Side-chain edits in a nanobody designed against a Qipengyuania endonuclease domain-containing protein

The target is an endonuclease domain-containing protein from Qipengyuania.

Target sequence: MITGPRDTVKRARQLRSEMSVPERILWRHLRGRPRGLKFRRQHPAGAYIIDFYCARLRLAIEVDGWAHDSAETIKRDQAKSAFLRSQGIATTRIPAAAVMDDIEATITRLLDICDARASDLPEQ

Starting nanobody, numbered sequentially along the chain: EVKLVESGGGLVQPGGSLRLSCAASGSTVSFIFMGWYRQTPGKQRDLVADISSRGHTYYGDSVKGRFTISRDNTKNTVYLQMNSLKPEDTAVYYCYGLSTSLIDYWGQGTQVTVSS

Predicted complex (target, then binder):
């Protein structure tokens, strides 16, 4: 199980109390352990914080923000994905608009991804 | 190497229709999802529609009822039928694919312009 330094763990704890509306909607569905999968919210990983993490699948789920137009933000997201990949963690992004528009379709989409990830992992 | 190649963009009058196509070329890659994003200048790419290899679809609210996505899994090709086009649909449309290894693939984009 991946985790991060003490300062990152403290920040992750604060962020759990400050989740955005799309993140709260998605969490309501993920906390029910769909397909028996346990998800953790705002999970620390090195210097980064993962929006939702499933350890069994080694899968990070990021909810994309409402607007993203800075080169600095894009570069930080790329570095985060590269770090997670170096740790054997696949990353997938869910648009915030999709969560708000149709949570049922979004959960179906996410579970298709989870099924594909499960098939792609080396088995125990 | 895998390339996604879009076609079917262009200029159309309001109320008109266009059909976008996107074919995957190169090595054999299996896609969980294929679909379309669109982008206007100064804005982030927005998910327009996608379709899973199992036929599950997503449509953005602004295009529901007007756009239809379909795919031909044997040709690794995805299609977007765009009906009742509005000026607000004007954008660069990008083909998108998510592989079974969770790698994102992007096309180069095709311009759709809806104008009188």
């Amino acid at each position: 199980m991946i985790t991060g330094p003490r300062d990152t763990v403290k920040r992750a704890r604060q962020l759990r109390s400050e989740m955005s509306v799309p993140e709260r909607i998605l969490w309501r569905h993920l906390r029910g352990r769909p397909r028996g999968l346990k998800f953790r919210r705002q999970h620390p990983a090195g210097a980064y914080i993962i929006d939702f993490y499933c350890a069994r699948l080694r899968l990070a789920i990021e909810v994309d923000g409402w607007a993203h137009d800075s080169a600095e933000t894009i570069k930080r997201d790329q570095a985060k994905s590269a770090f997670l990949r170096s740790q054997g963690i696949a990353t997938t992004r869910i648009p915030a608009a999709a969560v708000m528009d149709d949570i049922e379709a979004t959960i179906t989409r996410l579970l298709d991804i989870c099924d594909a990830r499960a098939s792609d992992l080396p088995e125990q | 190497e895998v390339k996604l190649v879009e076609s079917g963009g262009g200029l159309v009058q309001p109320g008109g229709s266009l059909r976008l196509s996107c074919a995957a070329s190169g090595s054999t890659v299996s896609f969980i999802f294929m679909g379309w994003y669109r982008q206007t200048p100064g804005k982030q790419r927005d998910l327009v529609a996608d379709i899973s290899s199992r036929g599950h679809t997503y449509y953005g609210d602004s295009v529901k009822g007007r756009f239809t996505i379909s795919r031909d899994n044997t040709k690794n090709t995805v299609y977007l039928q765009m009906n009742s086009l509005k000026p607000e649909d004007t954008a660069v449309y990008y083909c998108y694919g998510l592989s079974t290894s969770l790698i994102d693939y992007w096309g180069q984009g095709t311009q759709v312009t809806v104008s009188s």

All structures were modelled, and their effects on binding were computed rather than measured.

1. The first trial made the edit Leu102Val in CDR3. The variant was predicted to bind as strongly as the template, the best design so far. Valine lay against target Ala90, Ile113 and Arg117, as leucine had, so this largely nonpolar patch apparently accepted a shorter aliphatic side chain. The template kept leucine.

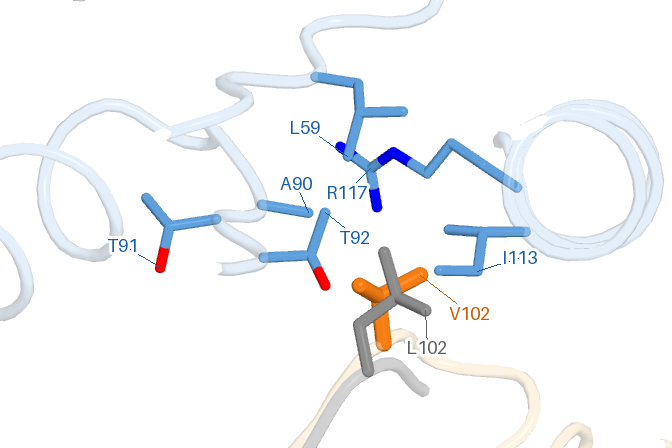
Leu102Val (old side chain gray, new orange) is shown with target residues in blue, including Ala90, Ile113 and Arg117. Only one of the repeated predictions is pictured each time, with dashes for its possible hydrogen bonds; the text goes by what most predictions agree on, which may be fewer bonds.

2. With Ser52His in CDR2, predicted binding fell sharply. Serine had formed a hydrogen bond with target Asp112, whereas the variant could not be placed on the target with confidence. The imidazole ring was probably too bulky for a site suited to a small hydroxyl-bearing residue. Serine stayed.

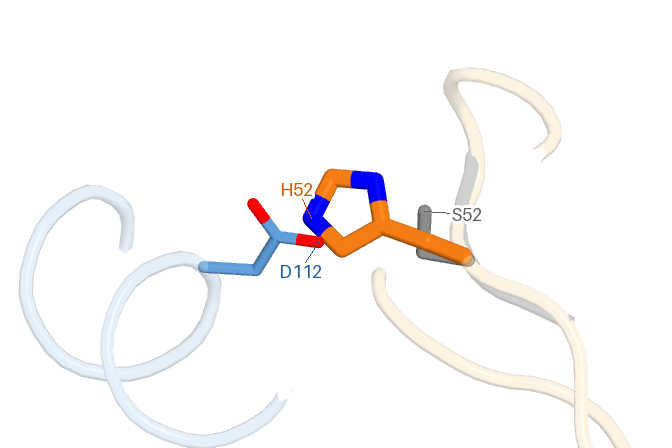
Ser52His, laid onto the template's pose, is shown with target Asp112.

3. The Ser101Gly variant, edited in CDR3, looked neither better nor worse than the template in the model. Both residues only grazed target Asp120, suggesting that the serine hydroxyl had contributed little. The edit was not kept.

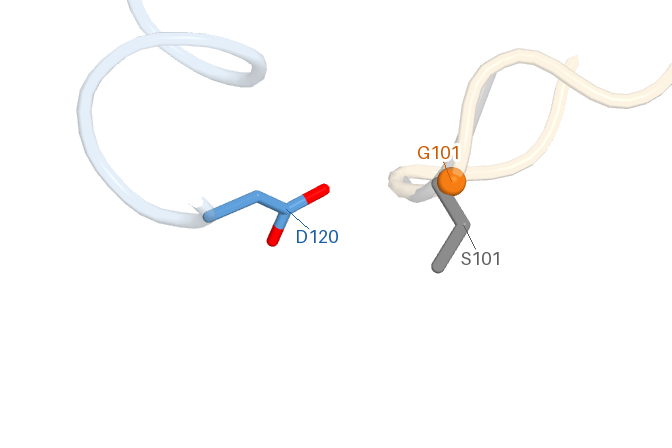
Ser101Gly is shown with target Asp120.

4. His56Asn, in CDR2, gave a variant predicted to bind less strongly than the template. Like histidine, asparagine rested against target Thr108 and hydrogen-bonded to Asp112, so the contacts did not explain the loss. The ring may have covered that surface better than the smaller amide. Histidine was retained.

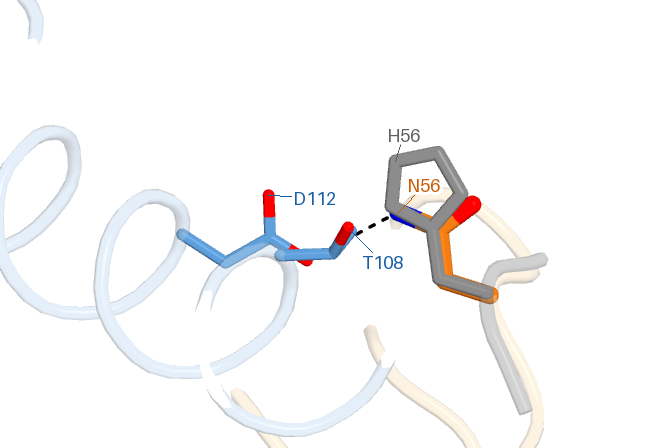
His56Asn is shown with target Thr108 and Asp112.

5. When Phe33Ala was made in CDR1, computed binding dropped steeply. The phenyl ring had lain across target Arg109, Asp112 and Ile113, on one face of a helix, and the variant had no reliable modelled pose. A methyl group probably offered too little nonpolar surface there. The edit was discarded.

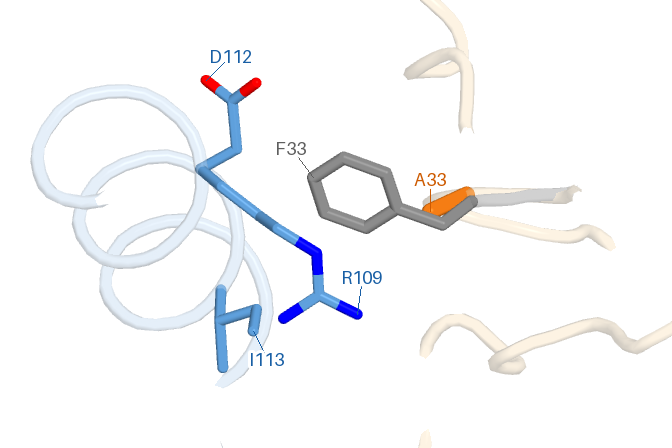
Phe33Ala, superimposed on the template's pose, is shown with target Arg109, Asp112 and Ile113.

6. The Ser101Arg variant looked like a better binder than the template in the prediction. Serine had brushed target Asp120, and arginine brushed both Asp120 and Arg85. Such light contacts did not establish a cause, although a long, positive side chain near a carboxylate could plausibly help. This variant became the template.

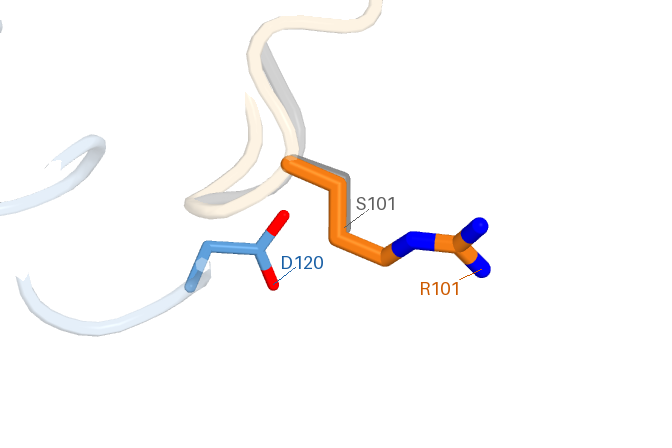
Ser101Arg is shown with target Asp120.

7. Arg54Lys, in CDR2, was predicted to bind more strongly than the template. Lysine preserved the salt bridges to target Asp112 and Asp115, along with the unfavorable proximity to target Arg35. The contacts left the gain unexplained, though the compact amino group may have fitted between the charges more easily. The edit was carried forward.

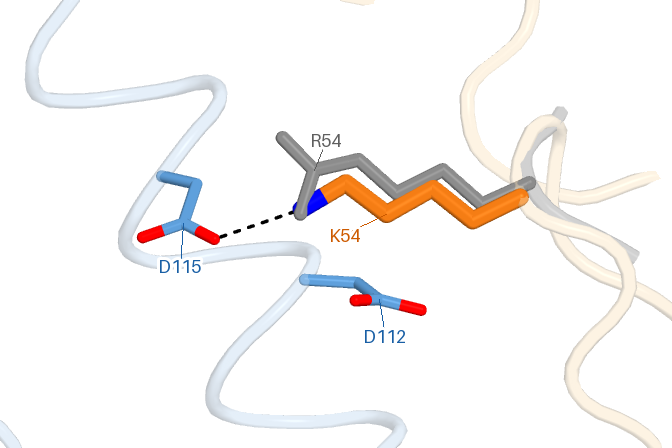
Arg54Lys is shown with target Asp112 and Asp115.

8. With Ile32Val in CDR1, predicted binding rose. Both side chains sat against target Asp112 and Ala116, so no new partner accounted for the change. Being shorter by one carbon may have let valine settle more closely against the helix. Val32 joined the template.

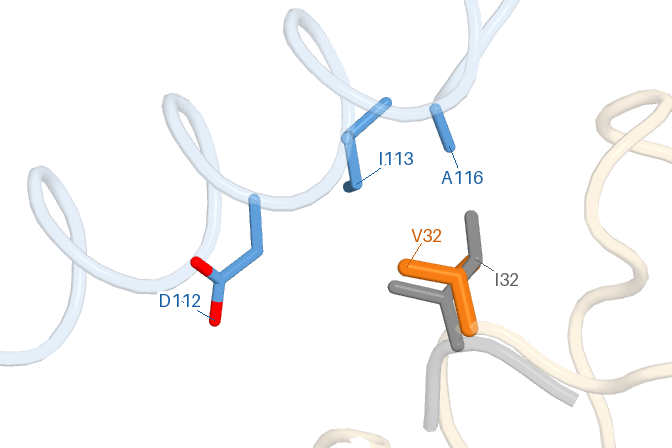
Ile32Val is shown with target Asp112, Ile113 and Ala116.

9. The Tyr58Pro variant, edited in CDR2, looked far worse than the template in the model. Tyrosine had packed against target Ala98 and hydrogen-bonded to Asp101, while proline made no lasting contact. Elsewhere, binder Leu47 left target Pro95, and binder Asp61 no longer lay near the like charge of target Asp101. Binder Lys54 gained packing against target Asp115 but lost its salt bridge to Asp112. Removing the aromatic ring and constraining the backbone probably shifted the wider interface. Tyrosine stayed.

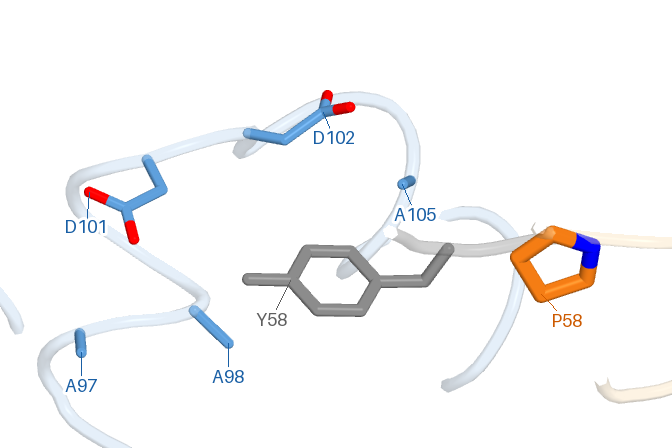
Tyr58Pro is shown with target Ala98, Asp101, Asp102 and Ala105.

10. This trial combined Ser30Arg in CDR1, Tyr58Phe and Arg101Ser. The variant was predicted to bind about as strongly as the template. Binder position 30 had no persistent target contact with either residue. Phe58 still met target Ala98, losing the hydrogen bond to Asp101 but reaching Asp102. In the template, binder Arg101 now packed against target Asp120 and formed a salt bridge with it; serine substituted a hydrogen bond. Gains and losses might have cancelled, and none of the edits was kept.

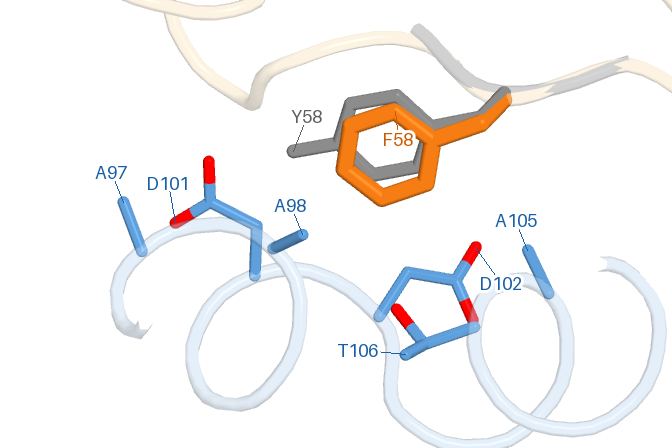
Tyr58Phe is shown with target Ala98, Asp101, Asp102 and Ala105.

11. After Thr100Ser in CDR3, computed binding held steady. Either residue made only glancing contact with target Ala116 and Asp120, so threonine's extra methyl group seemed unimportant at this edge of the interface. The template was unchanged.

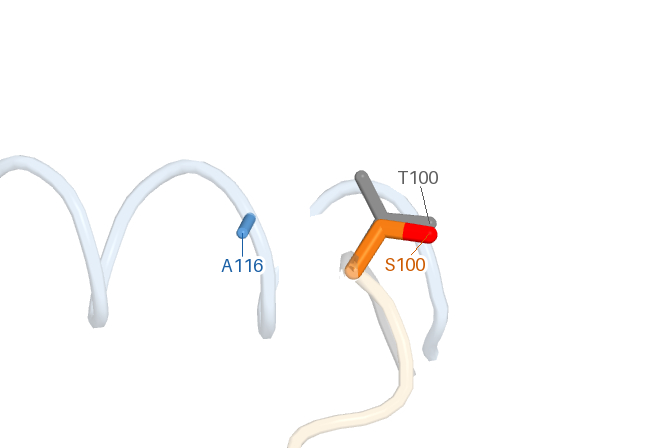
Thr100Ser is shown with target Ala116.

12. The Asp50Asn variant, edited in CDR2, looked like a much poorer binder in the prediction. Aspartate had formed a salt bridge with target Arg109, and with asparagine no dependable pose emerged. Because the two residues are nearly the same size, the lost negative charge was the likely cause. Aspartate was retained.

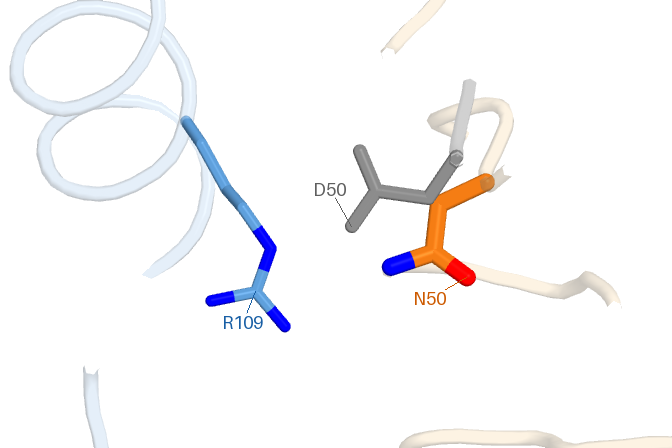
Asp50Asn is shown with target Arg109.

13. Phe33Tyr, Lys54Arg and Thr100Arg together gave a variant predicted to bind less strongly than the template. Tyr33 stayed against target Arg109 and Asp112 and added a hydrogen bond to the latter, but lost Ile113. Arg54 merely skimmed target Asp112, without either of lysine's salt bridges. Arg100 remained peripheral, adding a light touch on target Ser119. Binder Val32 also lost target Ala116, binder Ser52 its hydrogen bond to Asp112, and binder Lys64 its salt bridge to target Asp102. The larger side chains may have displaced the binder, but no single edit could be blamed. All were dropped.

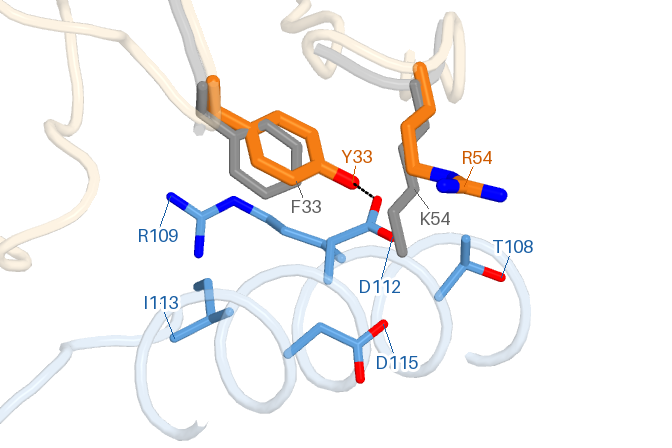
Phe33Tyr and Lys54Arg are shown with target Arg109, Asp112, Ile113 and Asp115.

14. When Phe33Val, Tyr58Phe and the CDR3 edit Asp104Tyr were made together, predicted binding went up. Val33 gave up target Arg109 and Asp112 but held Ile113, which binder Val32 now reached as well. Phe58 lacked the hydrogen bond to target Asp101 but spread over Ala98, Asp101, Asp102 and Ala105. Binder Asp104 had made no stable contact, whereas tyrosine hydrogen-bonded to target Thr92 and the backbone of Arg93, on a strand. Binder Lys54 also gained packing against target Asp112. Nonpolar contact at Ile113 and the new bonds to the strand may both have helped, but their shares could not be separated. All three edits entered the template.

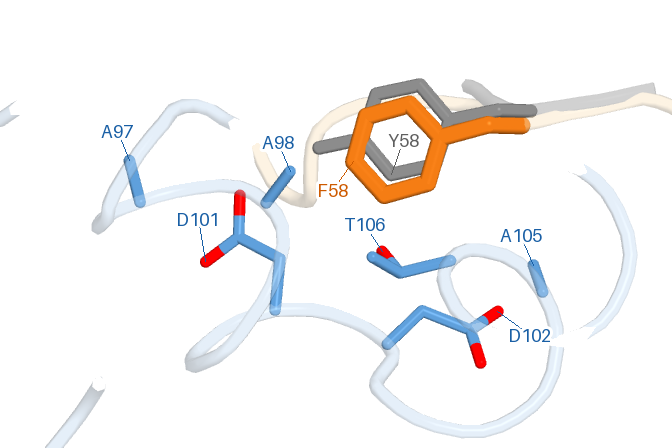
Tyr58Phe is shown with target Ala98, Asp101, Asp102 and Ala105.

15. The variant carrying Ser52Thr, Thr57Arg in CDR2 and Leu102Met looked level with the template in the model. Thr52 preserved serine's packing and hydrogen bond at target Asp112 and also reached Arg109. Binder position 57 scarcely touched target Ala105 before or after. Met102 added target Ala116 to leucine's partners. Meanwhile, binder Gln44 and Arg101 lost their packing against target Ala67 and Asp120, respectively, perhaps offsetting the additions. The edits were not adopted.

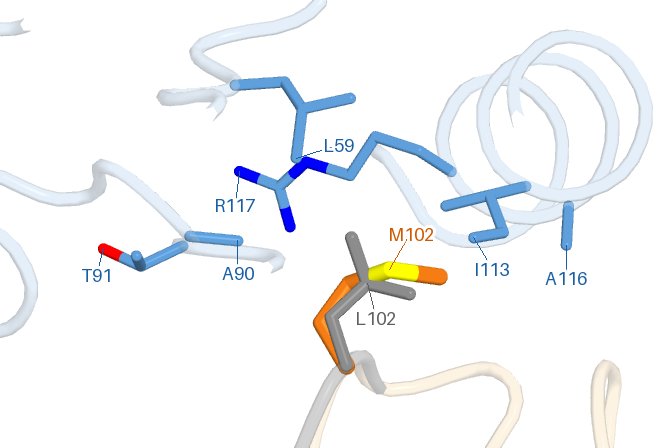
Leu102Met is shown with target Ala90, Ile113, Ala116 and Arg117.

16. The Phe58Tyr variant was predicted to bind as strongly as the template. Tyrosine covered the same target residues and restored the hydrogen bond to Asp101. The ring therefore seemed to matter more than the hydroxyl, and Tyr58Phe was unlikely to have driven the gain in trial 14. Phenylalanine stayed.

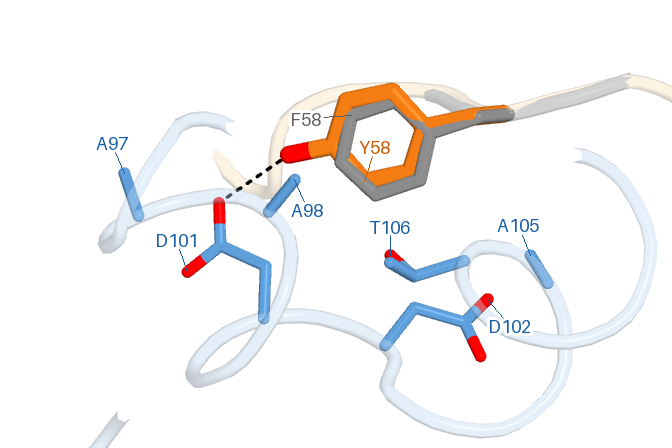
Phe58Tyr is shown with target Ala98, Asp101, Asp102 and Ala105.

The best design was that of trial 14, carrying Ile32Val, Phe33Val, Arg54Lys, Tyr58Phe, Ser101Arg and Asp104Tyr. Its modelled interface was confident, and it was predicted to bind far more strongly than the starting nanobody.

Final sequence: EVKLVESGGGLVQPGGSLRLSCAASGSTVSFVVMGWYRQTPGKQRDLVADISSKGHTFYGDSVKGRFTISRDNTKNTVYLQMNSLKPEDTAVYYCYGLSTRLIYYWGQGTQVTVSS

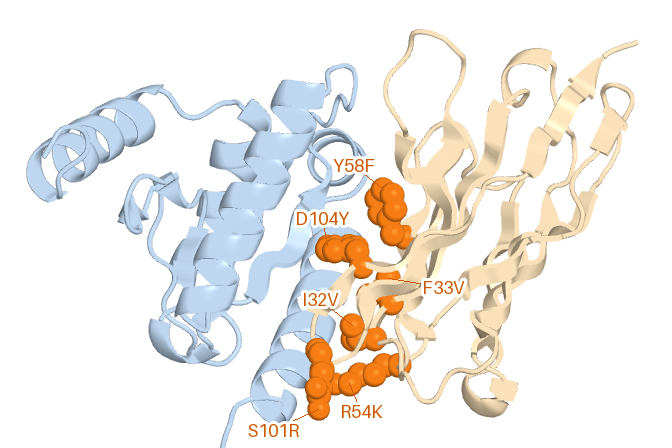
The final complex is shown with the target pale blue, the binder pale orange and the side chains that differ from the start as orange spheres.

Against this target, the predictions favored a binder that matched the charges along the helix bearing Arg109, Asp112 and Asp115. They called for aspartate at binder position 50 opposite Arg109, a small hydroxyl-bearing residue at 52 and histidine at 56 beside Asp112, and lysine at 54 bridging Asp112 and Asp115. Arginine at 101, near target Asp120, was also favored.

Around target Ile113, the models preferred valine at binder position 32 and a nonpolar residue larger than alanine at 33, while 102 tolerated leucine, valine or, alongside other edits, methionine. Position 58 took either phenylalanine or tyrosine over target Ala98. Tyrosine at 104 reached target Thr92 and Arg93, although it was tried only in combination. The changes to avoid, by these predictions, were neutralizing binder Asp50, placing bulky histidine at 52, shrinking 33 to alanine or 56 to asparagine, and putting proline at 58.